Binder recognition of the co-chaperonin GroES

The target was GroES, the co-chaperonin that caps the GroEL folding chamber, here from bacteria of the candidate phyla. Its site combined short stretches of strand with neighbouring loops, where aliphatic side chains lay among lysines. The binder was an 80-residue miniprotein. Every structure here was predicted, and every binding outcome was inferred from those models rather than measured.

Target sequence: MAQSEIRPLGNRVLVKPHDEEDTIAGGLLVPPSASDDKRPAIGEVLKLGIGKDKDGKPVVFQVKTGDTIYFKKYSPEEVEIDGEKFLILDADDILAVIK

Starting binder: SSGVEVKVEYDEYEDSFIVDIEDDDNQVVFEISLDEVREMVENKNLDILYKYLDYIAEYIPDVDVEEVYNKLKEELEKLQ

At the outset, the binder's third strand lay against target Leu48, Ile50 and Val60 and paired with the backbone of Phe61. The preceding loop met target Lys64, and the second helix covered Pro58 and its neighbours. Each mutant was made from, and compared with, the best design so far, called the incumbent.

1. Asn26His changed a binder loop residue that rested on target Val60. The modelled interface improved, and the mutant became the incumbent. Histidine kept Val60 and also reached target Gln62, which probably outweighed the loss of contact between binder Tyr55 and Val60.

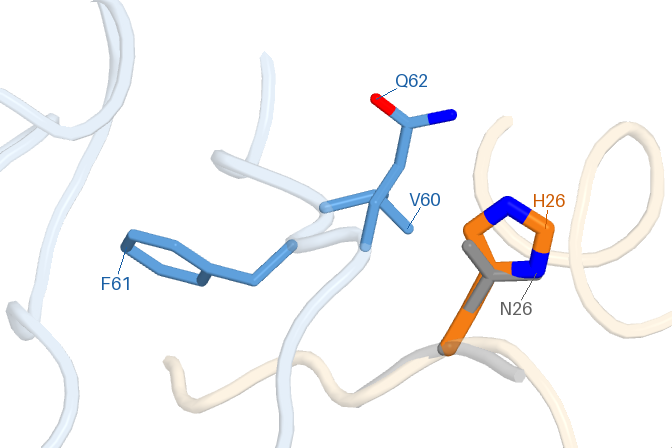
Asn26His near target Val60, Phe61 and Gln62, with the old side chain gray, the new one orange and target residues blue. The close-ups each come from a single predicted structure, whose polar contacts are dashed; the text counts only contacts that most of the models share.

2. In Lys7Glu+Val29Lys+Lys51Glu+Glu58Gln, only Val29 had steadily touched the target, at Leu48 and Ile50. The set was predicted to be neutral and was not kept. Lys29 retained Ile50, perhaps through its aliphatic stem, but lost Leu48. The other swaps stayed clear of the target.

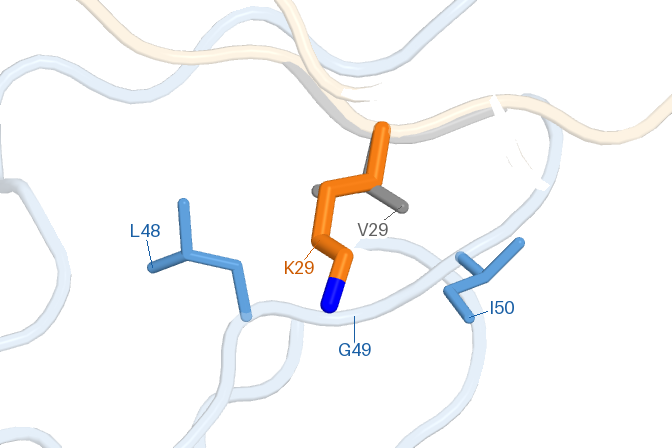
Val29Lys beside target Leu48, Gly49 and Ile50.

3. Gln27Met+Tyr55Trp replaced a glutamine that lay against target Leu48 and Lys64 and hydrogen-bonded to the backbones of Phe61 and Thr65, and a tyrosine that covered target Lys57 and Pro58. The mutant was predicted to bind far more weakly. It could not be placed reliably on the target. Methionine lacks glutamine's hydrogen-bonding amide, but either swap could have been responsible.

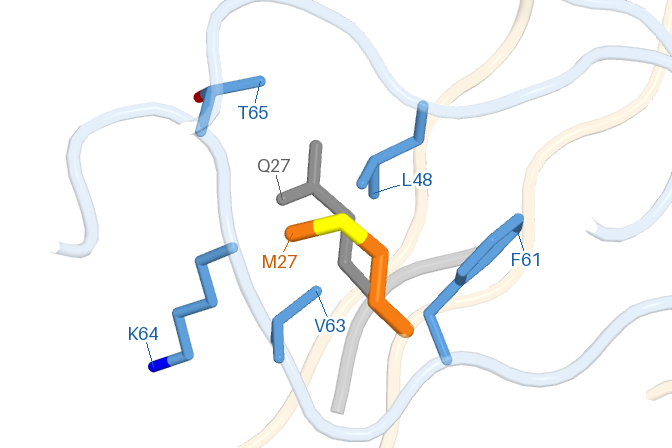
Gln27Met with target Leu48, Phe61, Lys64 and Thr65.

4. Phe30Asn+Glu31Val altered the binder's third strand, where Phe30 grazed target Ile50 and Gly51 and Glu31 leaned on Ile50. The modelled interface deteriorated sharply. Asn30 only brushed target Lys52 and Pro58, Val31 scarcely reached Ile50, and binder Tyr52 lost its packing on Lys52 and Pro58. Removing the phenyl ring may have unsettled the helix, although neither swap was tried alone.

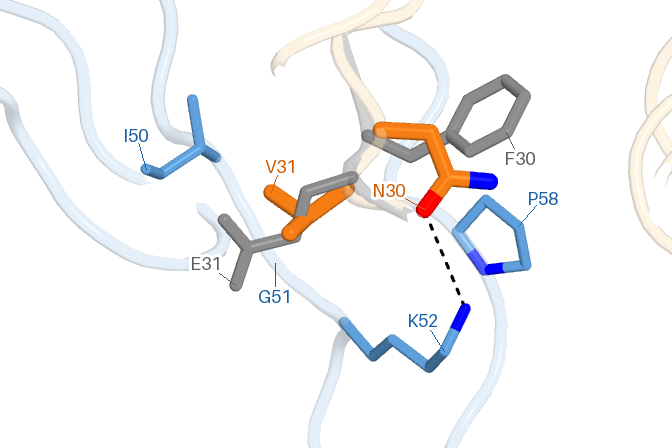
Phe30Asn+Glu31Val near target Ile50, Gly51, Lys52 and Pro58.

5. Ile18Val+Val29Leu+Glu31Pro+Glu58Gln changed the binder residues around target Ile50, of which Val29 also touched Leu48; Glu58 had no steady partner. The mutant was predicted to bind more tightly, and all four swaps were carried forward. The existing packing survived, while Leu29 gained a backbone hydrogen bond to target Gly51 and Pro31 settled against that glycine. Lacking a side chain, glycine allows a close approach, so a snugger strand was a plausible reason, though no single swap could be credited.

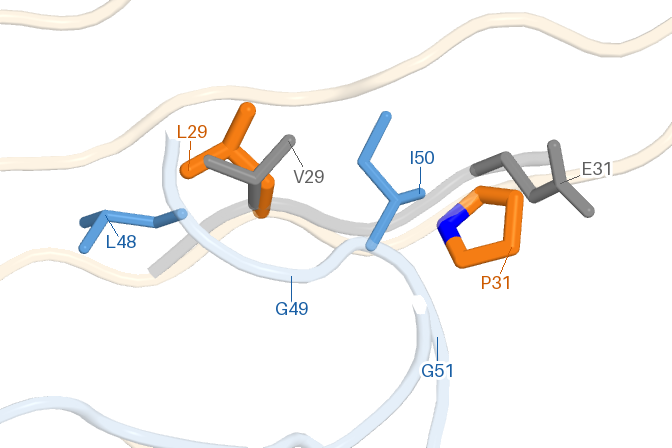
Val29Leu+Glu31Pro against target Leu48, Ile50 and Gly51.

6. Glu14Tyr replaced a binder loop residue in marginal contact with target Arg7. Predicted binding was essentially unchanged, and the incumbent stood. Tyrosine lay against target Arg7 and Leu9, but extra contact at this edge apparently counted for little.

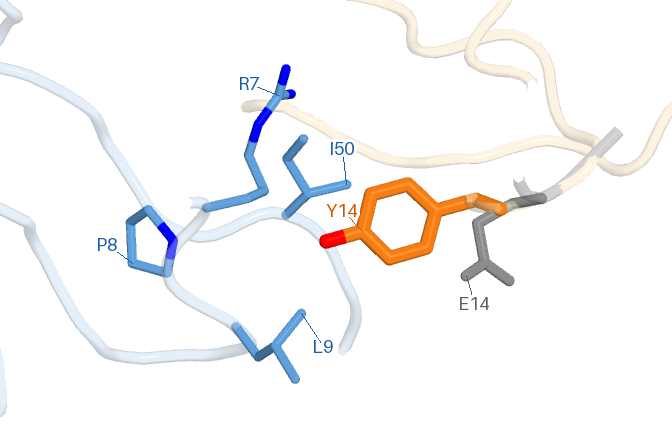
Glu14Tyr beside target Arg7, Pro8 and Leu9.

7. Gln27Trp alone exchanged the glutamine that spanned target Leu48, Phe61, Lys64 and Thr65. The swap was predicted to impair binding. Tryptophan kept the backbone pairing with Phe61 and spread over target Phe61, Gln62 and Val63, yet the Thr65 hydrogen bond vanished and binder Glu22, Asp23 and Asp24 all let go of Lys64. The bulky ring probably displaced the loop, trading well-placed polar bonds for broader packing.

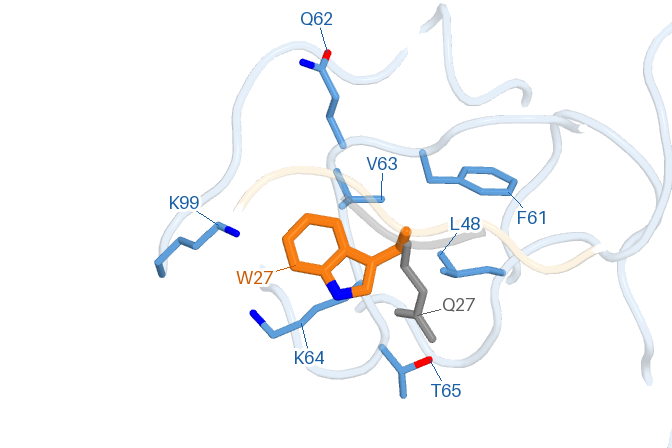
Gln27Trp among target Leu48, Phe61, Gln62, Val63, Lys64 and Thr65.

8. Glu22Gln+Asp23Glu+Gln27Tyr+Tyr52Lys changed binder residues gathered around target Lys64, plus a helix tyrosine that hydrogen-bonded to target Lys52 and covered Pro58. Much weaker binding was predicted. Tyr27 spread out as tryptophan had and likewise missed Thr65. The binder loop released Lys64, His26 lost target Gln62, Leu29 lost its bond to target Gly51, and the new lysine hardly reached Pro58. The cost was probably shared among these losses.

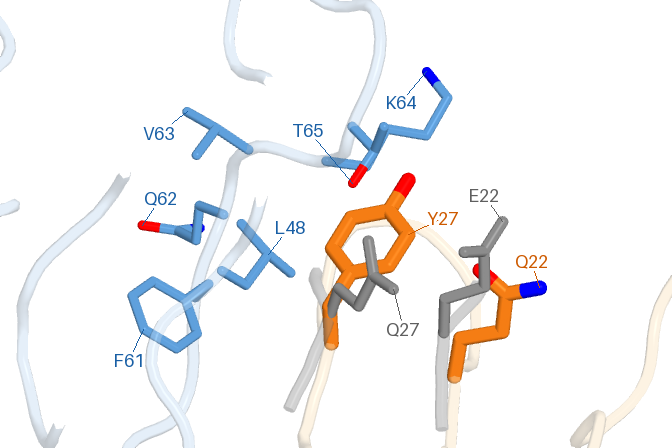
Glu22Gln+Gln27Tyr with target Leu48, Phe61, Lys64 and Thr65.

9. Glu22Tyr+Asp23Leu+Asp25Glu+Tyr59Trp replaced Glu22 and Asp23, which held target Lys64, Asp25, which skimmed target Phe61 to Val63, and Tyr59, which sat on target Val60. The combination was predicted to be strongly deleterious. Both new aromatics kept their predecessors' partners and Glu25 gained a backbone bond to Val63, whereas Leu23 lost the bond to Lys64. A reshaped loop was possible, but the contacts did not explain so large an effect.

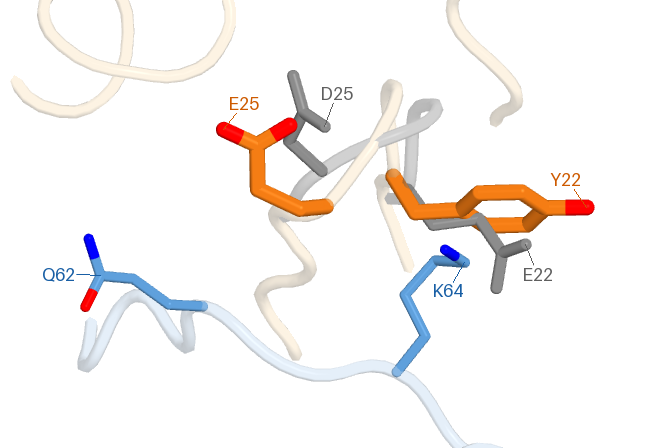
Glu22Tyr+Asp25Glu near target Gln62 and Lys64.

10. Val18Asp+Asp25Ser+Gln27His+Ile56Val altered the binder's contacts with target Ile50 (Val18), Thr65 and its surroundings (Gln27) and Pro58 (Ile56), along with the loosely engaged Asp25. The modelled interface deteriorated greatly. Asp18 formed a salt bridge with target Arg7, and binder Phe30 and Pro31 engaged target Lys52. However, His27 lost Lys64 and Thr65, while His26 and Leu29 lost target Gln62 and Leu48, respectively. These losses, and a charge beside nonpolar Ile50, may have outweighed the gains.

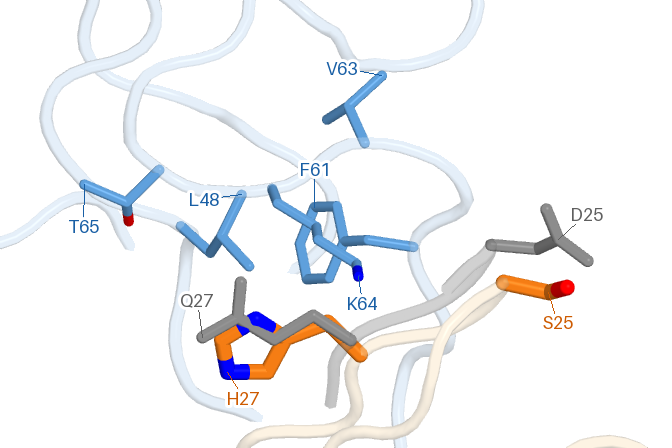
Asp25Ser+Gln27His with target Leu48, Phe61, Lys64 and Thr65.

11. Val18Met+His26Leu+Gln27Glu+Tyr55Phe touched much of the site: Val18 had met target Ile50, His26 had met Val60 and Gln62, Gln27 had bonded to Phe61 and Thr65, and Tyr55 had covered Lys57 and Pro58. The swaps were predicted to impair binding severely. No dependable arrangement of the complex emerged. Glutamate's charged side chain cannot donate a hydrogen bond as glutamine's does, one possible cause among several.

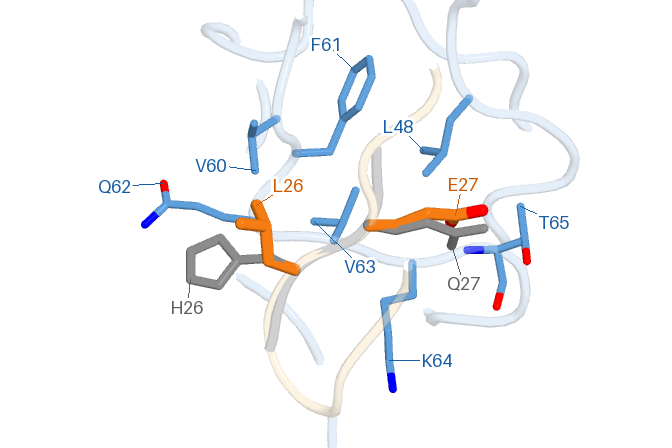
His26Leu+Gln27Glu, laid onto the incumbent's pose, near target Val60, Gln62, Lys64 and Thr65.

12. Glu22Asp+Gln27His changed binder side chains that both lay against target Lys64. This mutant was predicted to bind more weakly. Asp22 made a salt bridge with Lys64, but His27 again lacked the Lys64 and Thr65 contacts, binder Asp24 lost its bond to Lys64, and His26 left target Gln62. The charge pair seemed unable to replace the network around glutamine.

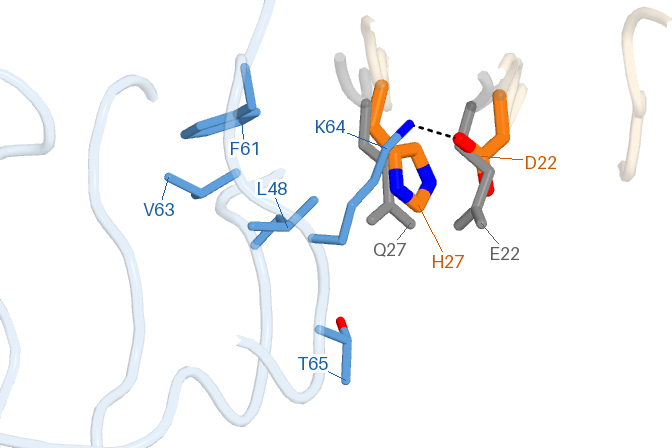
Glu22Asp+Gln27His beside target Leu48, Phe61, Lys64 and Thr65.

13. Val28Arg+Tyr59Asn replaced binder residues that sat on target Val60, with Val28 also touching target Val59. Predicted binding fell steeply. The model found no trustworthy placement, plausibly because a long cation and a short amide made poor cover for these valines.

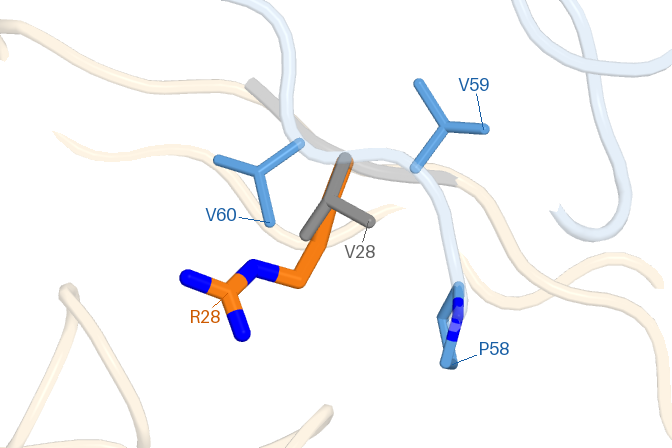
Val28Arg near target Pro58, Val59 and Val60.

14. Glu14Asp shortened the binder loop residue that grazed target Arg7. The swap was predicted to be neutral and was not retained. Asp14 had no steady partner, and binder Val28 gained contact with target Pro58. As with tyrosine, position 14 appeared to matter little.

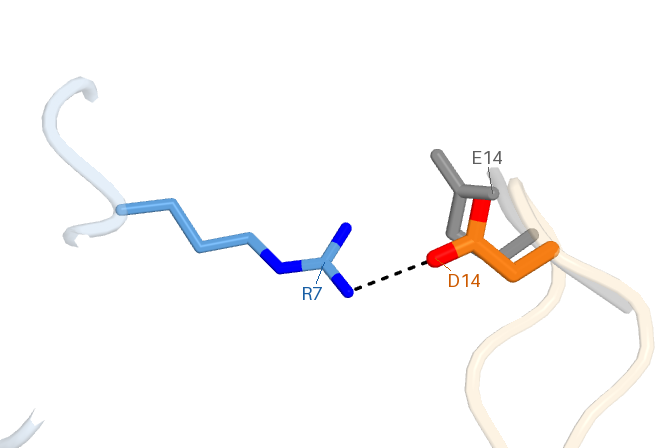
Glu14Asp beside target Arg7.

15. Tyr13Asp changed the neighbouring binder residue, also at the fringe of target Arg7. The modelled interface neither improved nor deteriorated appreciably, so the incumbent remained. Aspartate made only glancing contact too, suggesting that a nearby opposite charge was not enough for a steady salt bridge.

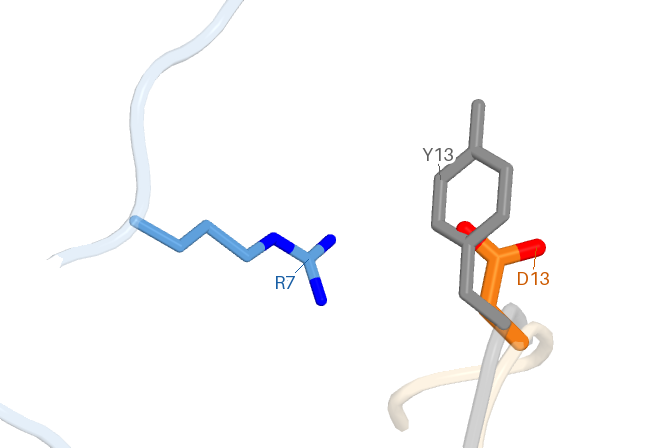
Tyr13Asp beside target Arg7.

16. Val28Thr+Phe30Leu exchanged a valine resting on target Val59 and Val60 and a phenylalanine that by then only skimmed target Pro58. The pair was predicted to be beneficial and entered the incumbent. Thr28 kept Val60 and hydrogen-bonded to the Val59 backbone, while Leu30 fitted against target Lys52 and Pro58. That lysine gained a hydrogen bond from the binder's Pro31 backbone and lost the one to binder Tyr52. Threonine probably offered valine's shape with a useful hydroxyl, and leucine a better fit than the flat ring, but their shares were not separated.

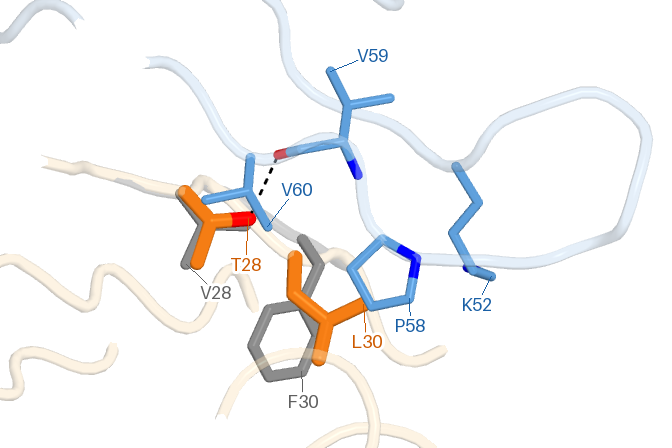
Val28Thr+Phe30Leu against target Lys52, Pro58, Val59 and Val60.

17. Asp11Pro+Leu29Tyr replaced an aspartate salt-bridged to target Arg7 and the leucine that lay on target Leu48 and Ile50 and bonded to Gly51. The modelled interface deteriorated. Pro11 made no steady contact, and Tyr29 kept the packing but not the Gly51 bond. Packing on target Lys52 shifted from binder Leu30 to Pro31. Either lost polar interaction might have accounted for the decline.

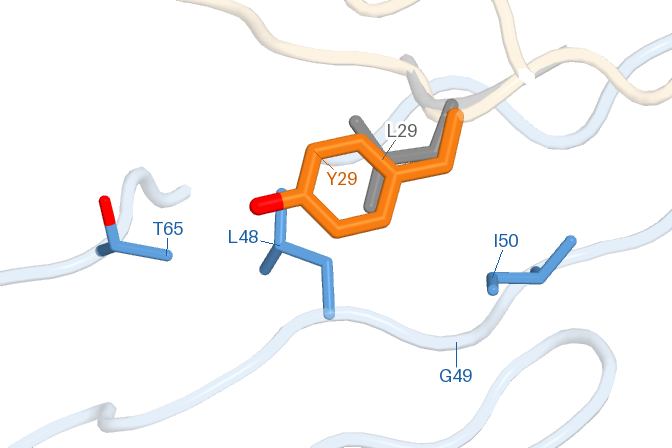
Leu29Tyr near target Leu48, Gly49, Ile50 and Thr65.

The best design was mutant 16, which carried Ile18Val+Asn26His+Val28Thr+Val29Leu+Phe30Leu+Glu31Pro+Glu58Gln. Its interface was modelled with confidence, and it was predicted to bind far more tightly than the starting binder.

Final binder: SSGVEVKVEYDEYEDSFVVDIEDDDHQTLLPISLDEVREMVENKNLDILYKYLDYIAQYIPDVDVEEVYNKLKEELEKLQ

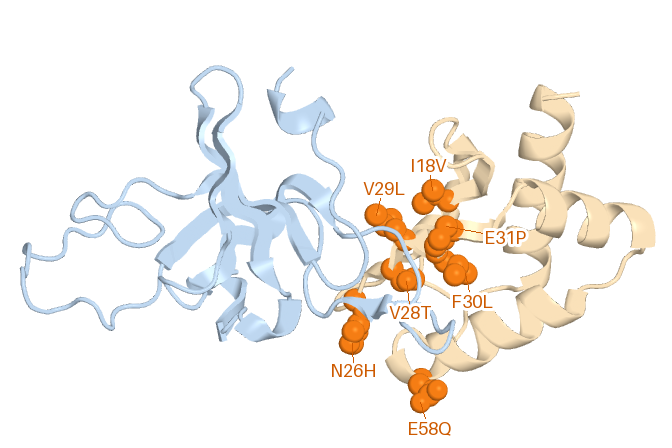
The final complex, with the target pale blue, the binder pale orange and side chains that differ from the start as orange spheres.

The predictions favored an interface carried by binder positions 26 to 31, with moderately sized side chains and hydrogen bonds to the target's backbone. His26 reached target Val60 and Gln62, and Gln27 linked Phe61 and Thr65; every mutant lacking that glutamine was predicted to bind more weakly, though only tryptophan was tried alone. Favored in combination were a small hydroxyl-bearing residue at 28 for target Val59 and Val60, leucine at 29 for Leu48 and Ile50, leucine at 30 for Lys52 and Pro58, and proline at 31 against Gly51. The preferred models also kept the acidic stretch at binder 22 to 24 around target Lys64, an aliphatic residue at 18 on Ile50, Asp11 paired with Arg7, and the helix tyrosines over Pro58 and Val60.

The predictions disfavored rings at binder position 27, and sets of swaps that pulled the loop from target Lys64 or put charges and short amides at binder positions 18, 28, 30 and 59. Swaps at 13 and 14 made little difference. Added packing or a new salt bridge brought no predicted benefit when the hydrogen bonds around Gln27 were given up in exchange.